Researcher: This site mixes greasy and aromatic side chains with charged ones, so a binder must cover the former without leaving the latter buried and unpaired. The target is an HTH araC/xylS-type domain-containing protein from Pseudoalteromonas.

Its sequence is: MLSLFKGVDSAAVLFIAKVDKVLNCLYSDASLSVSQLAKKVALSERQLHRKLTSVAAVTPNEYIRQYRLFQSLPMLRQGSSISQVSHEVGFNSPAYFSACFKKQFSMTPKQYVQSTSDTEG

The starting nanobody is: QVQLVESGGGLVQAGGSLRLSCAASRRTFVIKIMAWFRQAPGKEREFVAKINLYTSSATYGDSVKGRFTISRDNAEYLVYLQMDSLKPEDTAVYYCAANKFPSDDTHSPVYDYWGQGTQVTVSS

Here is the predicted structure of the unmutated complex.
């Protein structure tokens, strides 16, 4: 598996896989911290910050936030309310969730849901 | 930062074939999804195909299913779009896009990274 993608640092691929495995279990917990994530991947917070910046171009807090936002997309398409989805993906506030969603996807969660409904006949 | 570069566009007669390529300019970043979109003048961007770089699972838009094939090279961040049985309605600028998170979503705003596009023109 180390040569799955030639020209890609296999350590980078394995590192992201380890982070994503931890987030798969913990992303919905609003109390998840960078400290906890760093501990789960056996790194200091400084090391985690350096490695995520190198391989994903974001801080650990940004990576967690983006992971949560991507998890929200199928929940919104399935018709769950914005308030329920924000809680289920680990945000403390629906208002903050909607602001982050708009920053990430250039539309509000409501607009996103409307755009998916508008394509159905 | 990641830059995507498309190549292989051009003029082809209806019924013909073209092969588009997309390469990422920075290989240290981990990308999980690469996709093709297209945009004809005056129309919204349309999803064409996507591939998960880890599973090789591919998804196609309804208008191209059976005629187009997305594939990847063993080298990271190089994907191909084989376009067969081309029709005049396939005329568009074709864009490569990518994400660091897996997603089943085919909406263009979900994608973080975009190329500049390559023109495909299919004459009758």
């Amino acid at each position: 598996m180390l040569s799955l993608f030639k020209g890609v640092d296999s350590a980078a691929v394995l590192f992201i896989a380890k982070v994503d495995k931890v987030l798969n279990c913990l992303y919905s917990d609003a109390s998840l911290s960078v400290s906890q994530l760093a501990k789960k991947v056996a790194l200091s917070e400084r090391q985690l910050h350096r490695k995520l910046t190198s391989v994903a171009a974001v801080t650990p807090n940004e990576y967690i936030r983006q992971y949560r936002l991507f998890q929200s997309l199928p929940m919104l398409r399935q018709g769950s309310s914005i308030s329920q989805v924000s809680h289920e993906v680990g945000f403390n506030s629906p208002a903050y969730f909607s602001a982050c969603f708009k920053k990430q996807f250039s539309m509000t969660p409501k607009q996103y849901v409307q755009s998916t409904s508008d394509t159905e006949g | 930062q990641v830059q995507l570069v498309e190549s292989g566009g051009g003029l082809v007669q209806a019924g013909g074939s073209l092969r588009l390529s997309c390469a990422a300019s920075r290989r240290t970043f981990v990308i999980k999804i690469m996709a093709w979109f297209r945009q004809a003048p005056g129309k919204e961007r349309e999803f064409v195909a996507k591939i998960n770089l880890y599973t090789s699972s591919a998804t196609y838009g309804d208008s191209v299913k059976g005629r187009f094939t997305i594939s990847r090279d063993n080298a990271e961040y190089l994907v191909y779009l084989q376009m067969d049985s081309l029709k005049p309605e396939d005329t568009a600028v074709y864009y490569c896009a990518a994400n660091k998170f897996p997603s089943d979503d085919t909406h263009s705003p979900v994608y973080d990274y975009w190329g500049q596009g390559t023109q495909v023109t299919v004459s009758s």

Modeller: The site is mostly helical, with some loops. Every structure and every gain or loss in binding here is a computed prediction, unconfirmed by measurement. Each step swaps binder residues in the reference, the best design so far.

Researcher: The first step pairs Y54V in CDR2 with V110Y in CDR3. Tyr54 rests on the target's Phe5 and Val13, and Val110 on its Phe70, Leu73 and Phe105. What happens?

Modeller: The modelled interaction gets far weaker. Val54 has no lasting contact, Tyr110 trades the target's Phe70 for Met107 and Tyr112, and binder Ser103 also loses Phe70. Tyrosine may be too bulky at 110, though neither swap is isolated.

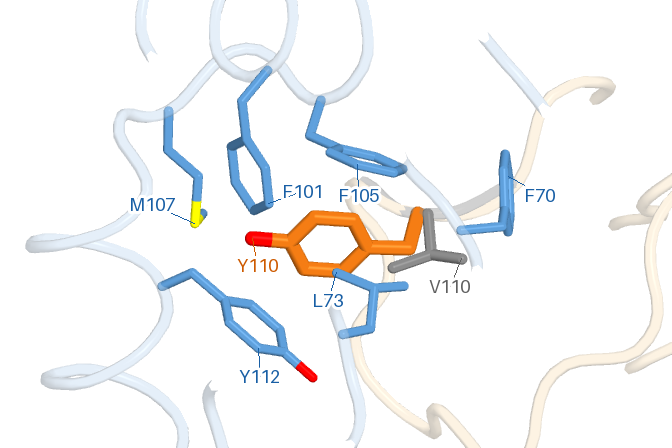
V110Y, with the old side chain gray, the new one orange, and target residues including Phe70, Leu73 and Phe105 blue. In every panel, a dashed line is a polar contact in that particular model; the text counts only contacts that most of the models share.

Researcher: What about F29V in CDR1 with D112Y in CDR3? Phe29 lies against the target's Val55 and Ala57, and Asp112 hydrogen-bonds to its Gln104.

Modeller: The pair is predicted to be harmless, and the reference stays. Val29 meets the target's Val55 and Ala56, while the new tyrosine only grazes Gln104. Binder Lys100 gains a hydrogen bond to the Ala56 backbone, which may compensate.

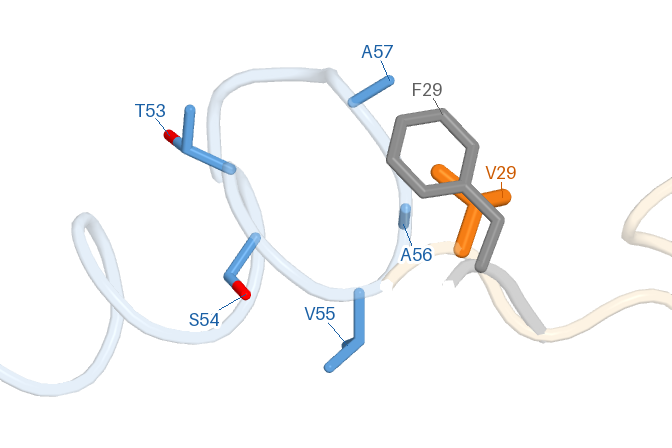
F29V beside target Val55, Ala56 and Ala57.

Researcher: And N99D with F101L in CDR3? Both original residues touch the target's Phe70, and Phe101 also meets its Tyr63, Gln66 and Tyr67.

Modeller: That variant is predicted to bind far worse. It has no reliable placement, so I can only infer that losing a ring or adding a charge suits this aromatic patch poorly.

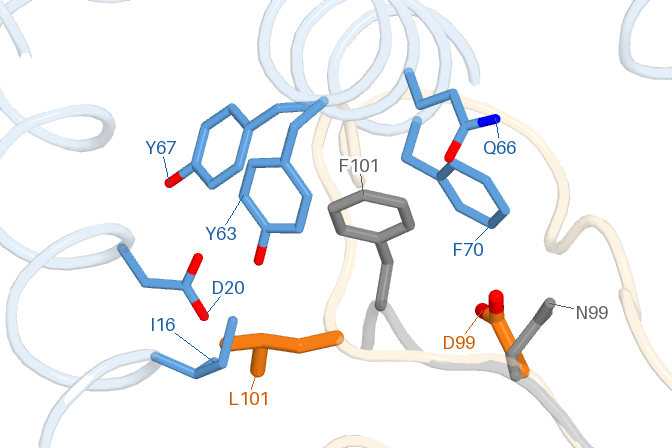
N99D and F101L near target Tyr63, Gln66, Tyr67 and Phe70.

Researcher: Next is Y54I with H107L. Tyr54 covers the target's Phe5 and Val13, while His107, in CDR3, sits against its Tyr112 and Thr116.

Modeller: This design is predicted to bind more tightly and becomes the reference, carrying both swaps forward. Ile54 makes no stable contact, and Leu107 lies on the target's Tyr112 and Ser115. Leucine may suit that tyrosine ring better than polar histidine does, but either swap could be responsible.

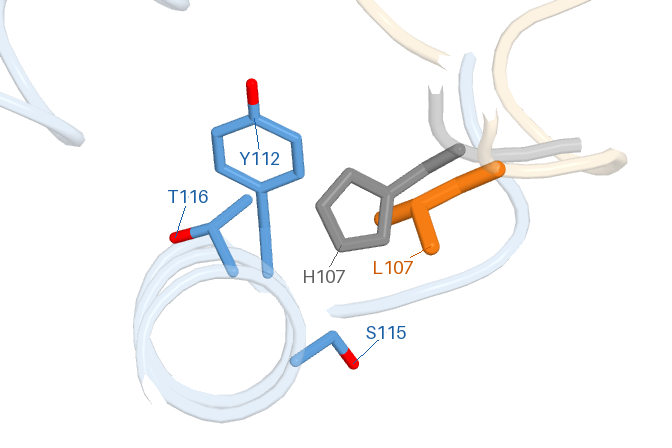
H107L beside target Tyr112, Ser115 and Thr116.

Researcher: How does F101L fare with D105N? Phe101 occupies the aromatic patch. Asp105, also in CDR3, forms a salt bridge with the target's Arg77 and both touches and hydrogen-bonds to its Tyr112.

Modeller: It is far inferior by the score, and its pose is uncertain. Both variants containing F101L fare badly, which suggests the ring matters, although asparagine also removes the charge that pairs with Arg77.

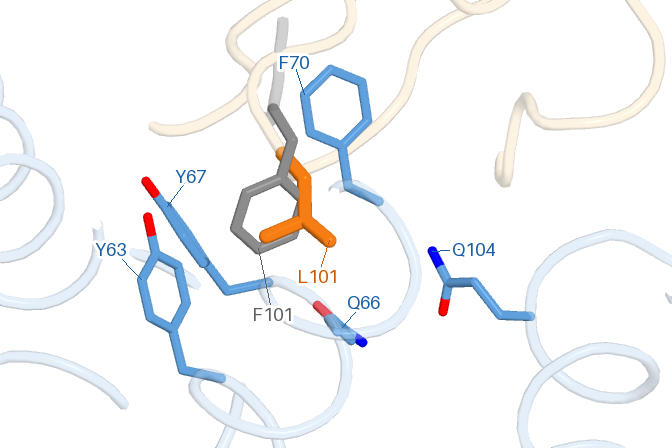
F101L among target Tyr63, Gln66, Tyr67 and Phe70.

Researcher: What of I54K alone? Ile54 has no regular partner on the target.

Modeller: It is predicted to be very harmful, and no dependable pose emerges. Lost contacts don't explain this. Possibly the positive charge is unwelcome near the target's Lys21.

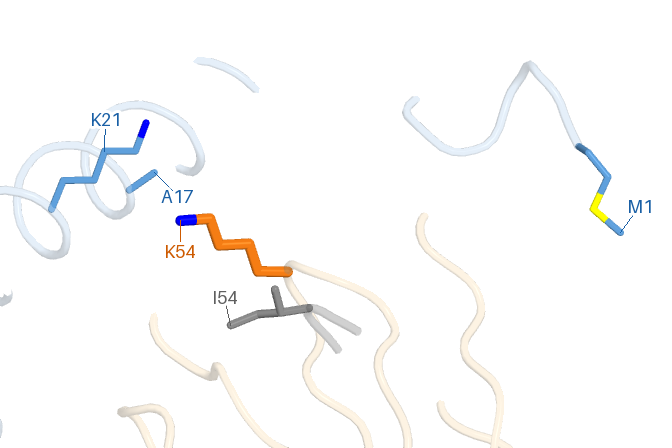
I54K with target Met1, Ala17 and Lys21.

Researcher: Then F29Y with D105W? Phe29 now touches the target's Val55, Ala56 and Ala57, and Asp105 holds its Arg77 and Tyr112.

Modeller: Predicted binding is far weaker, with no trustworthy placement. Tryptophan cannot form the salt bridge, and tyrosine brings a hydroxyl to a nonpolar surface. Either could account for the loss.

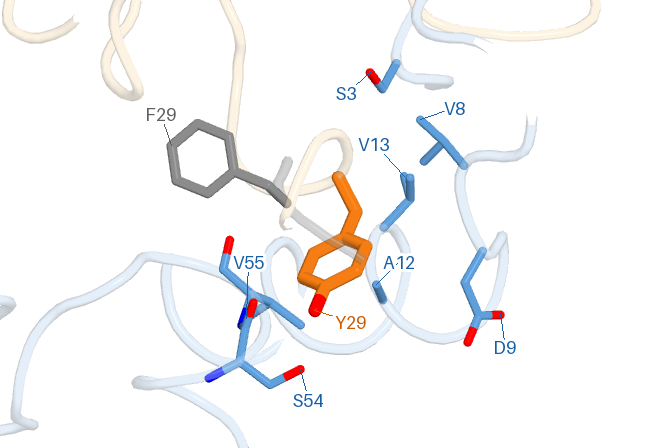
F29Y near target Val8, Ala12 and Val55.

Researcher: V30L lengthens a CDR1 side chain. Val30 nestles against the target's Ala12, Val13 and Ile16, with a backbone hydrogen bond to its Val55.

Modeller: The modelled interaction gets weaker. Leu30 keeps that bond and touches Ile16 and Val55, but loses Ala12 and Val13, while binder Leu107 gains target Thr116. Compact valine probably fits this helix face better.

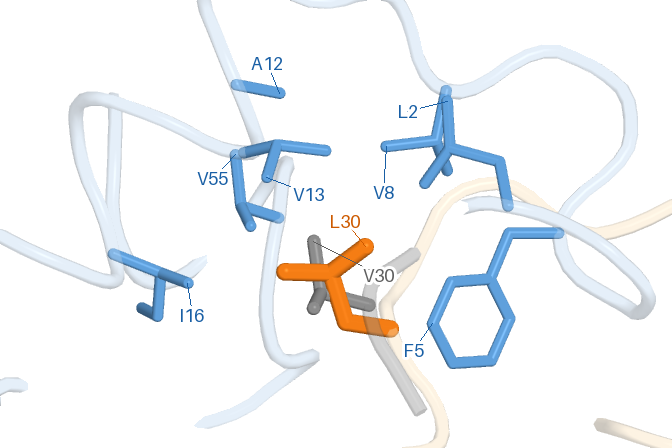
V30L against target Ala12, Val13, Ile16 and Val55.

Researcher: What about R27V with I54L? Arg27, in CDR1, touches the target's Gly7 and shares a backbone hydrogen bond with its Asp9. Ile54 still has no steady partner.

Modeller: The pair is predicted to bind worse. Val27 exchanges those contacts for the target's Phe5, and Leu54 only brushes its Leu2 and Val13. Binder Lys32 gains a hydrogen bond to target Tyr63, and binder Leu107 reaches target Thr116. Losing the backbone bond may outweigh these gains, though the swaps cannot be separated.

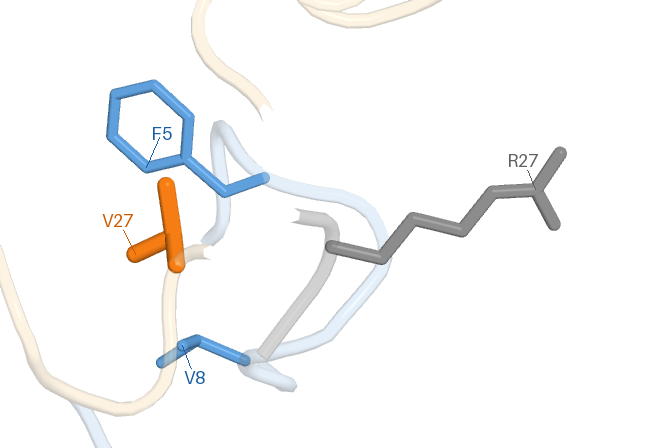
R27V near target Phe5 and Val8.

Researcher: And R27K alone, starting from those same Gly7 and Asp9 contacts?

Modeller: Predicted binding is about the same, so arginine stays. Lys27 preserves both contacts, although the binder's framework Tyr77 loses target Phe5. Another long, positive side chain seems able to support this loop arrangement.

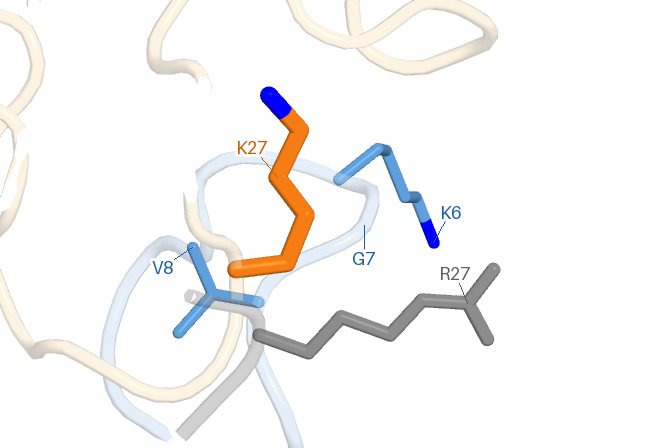
R27K beside target Lys6, Gly7 and Val8.

Researcher: Next door is T28V. Thr28 only skims the target's Asp9, Ala12, Ser54 and Val55.

Modeller: The swap is predicted to be harmless, but isn't kept. Val28 lightly touches Ser54 and Val55, so the threonine hydroxyl apparently contributes little.

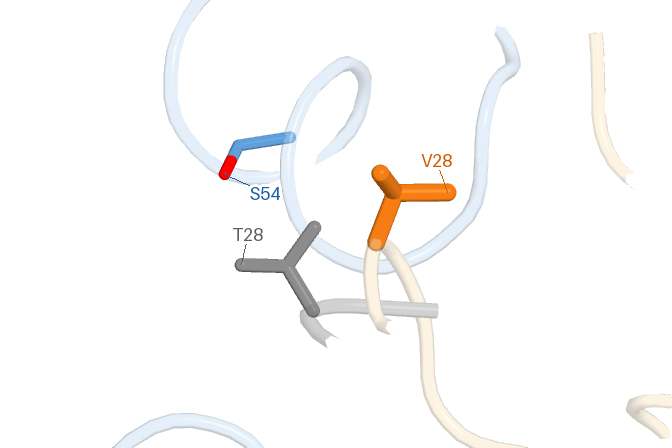
T28V beside target Ser54.

Researcher: What does L53I do in CDR2? Leu53 has no persistent target contact in the reference.

Modeller: The two are level by the score, and leucine remains. Ile53 finds no partner either, which may be why the branching hardly matters.

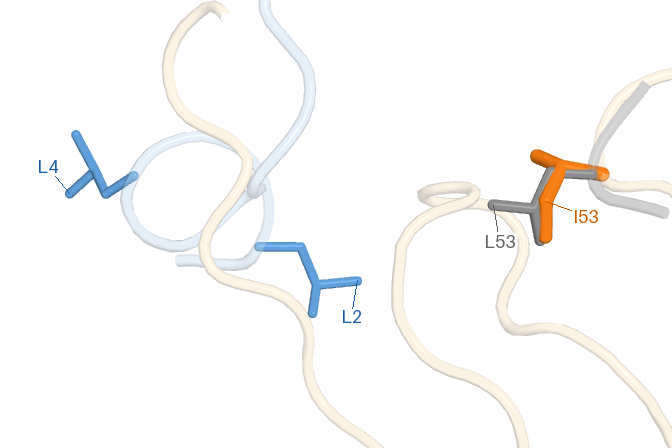
L53I with target Leu2 and Leu4.

Researcher: How about L107F, where leucine lies on the target's Tyr112 and Ser115?

Modeller: The modelled interaction holds about steady, and the reference stands. Phe107 adds the target's Met107 and Thr116, and binder Asp104 gains a salt bridge to target Arg77, but binder Phe29 loses target Val55. These changes may offset each other.

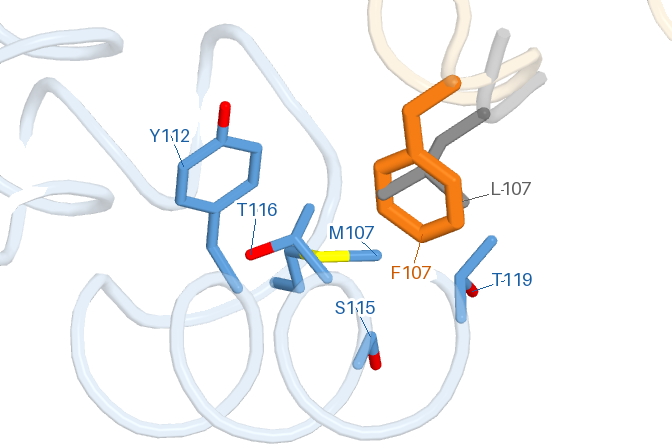
L107F against target Met107, Tyr112, Ser115 and Thr116.

Researcher: Consider R26T with D105S. Arg26, in CDR1, hydrogen-bonds to the backbone of target Ser54, and Asp105 engages target Arg77 and Tyr112.

Modeller: Together they are predicted to be harmful. Thr26 scarcely reaches the target's Phe5, and Ser105 hydrogen-bonds to its Glu120 instead. Binder Asp104 takes over the Arg77 salt bridge, perhaps softening the loss, which could come from either swap.

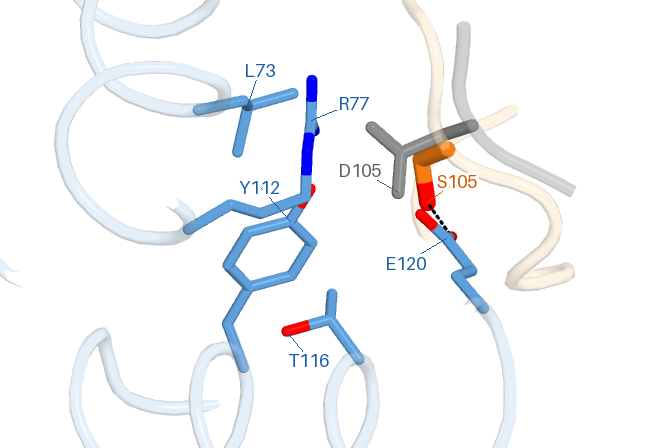
D105S near target Arg77, Tyr112 and Glu120.

Researcher: And K100E with L107G in CDR3? Lys100 lies along the target's Ala56, Val58 and Tyr63 and hydrogen-bonds to its Gln66. Leu107 covers target Tyr112 and Ser115.

Modeller: This variant is predicted to bind far more weakly, and its placement is unresolved. Glutamate shortens the side chain and reverses its charge, while glycine removes one entirely, so both could cost packing.

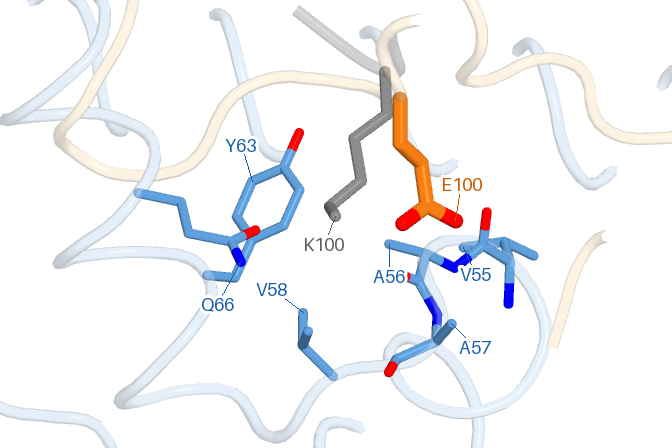
K100E among target Ala56, Val58, Tyr63 and Gln66.

Researcher: What about I31L in CDR1? Ile31 makes no consistent contact with the target.

Modeller: It is predicted to bind better and becomes the reference. Leu31 has no consistent contact either, so contacts don't explain the gain. An effect on loop shape is one possibility.

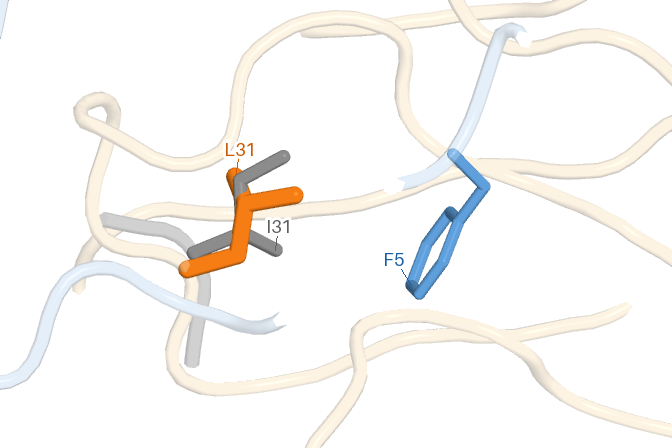
I31L with target Phe5.

Researcher: Which design is best overall?

Modeller: The one carrying I31L, Y54I and H107L. It is predicted to bind far better than the start, with a confidently modelled interface.

Its sequence is: QVQLVESGGGLVQAGGSLRLSCAASRRTFVLKIMAWFRQAPGKEREFVAKINLITSSATYGDSVKGRFTISRDNAEYLVYLQMDSLKPEDTAVYYCAANKFPSDDTLSPVYDYWGQGTQVTVSS

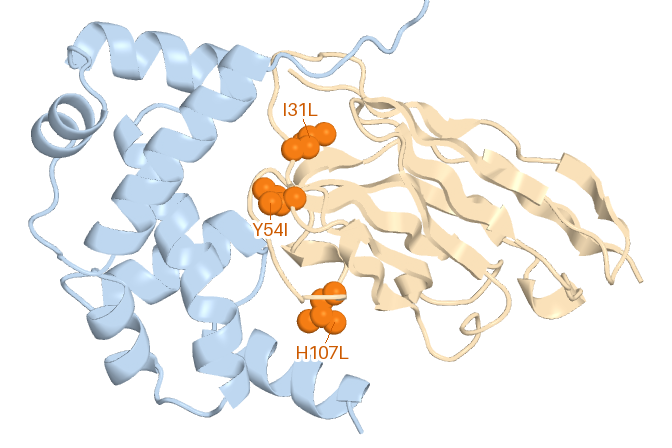
The final complex, with the target pale blue, the binder pale orange, and the I31L, Y54I and H107L side chains as orange spheres.

Researcher: So what does this target want from a binder?

Modeller: The predictions favor nonpolar packing from CDR1 and CDR3, edged with paired charges. In CDR1, that means compact Val30 against the target's Ala12, Val13 and Ile16, and backbone hydrogen bonds from binder positions 27 and 30. Arginine or lysine serves at 27, a nonpolar residue at 29, and leucine at 31. Lys32, never swapped, pairs with target Asp20.

In CDR3, they favor long, positive Lys100, aromatic Phe101 among the target's rings, acidic Asp105 facing target Arg77, leucine or phenylalanine at 107, and small Val110 against target Phe70, Leu73 and Phe105. Most of that evidence comes from paired swaps, so the individual requirements are less certain.

They argue against leucine at 30 and lysine at 54, where the best design has isoleucine. More tentatively, avoid acids at 99 or 100, losing the ring at 101 or the charge at 105, glycine at 107, and a bulky ring at 110.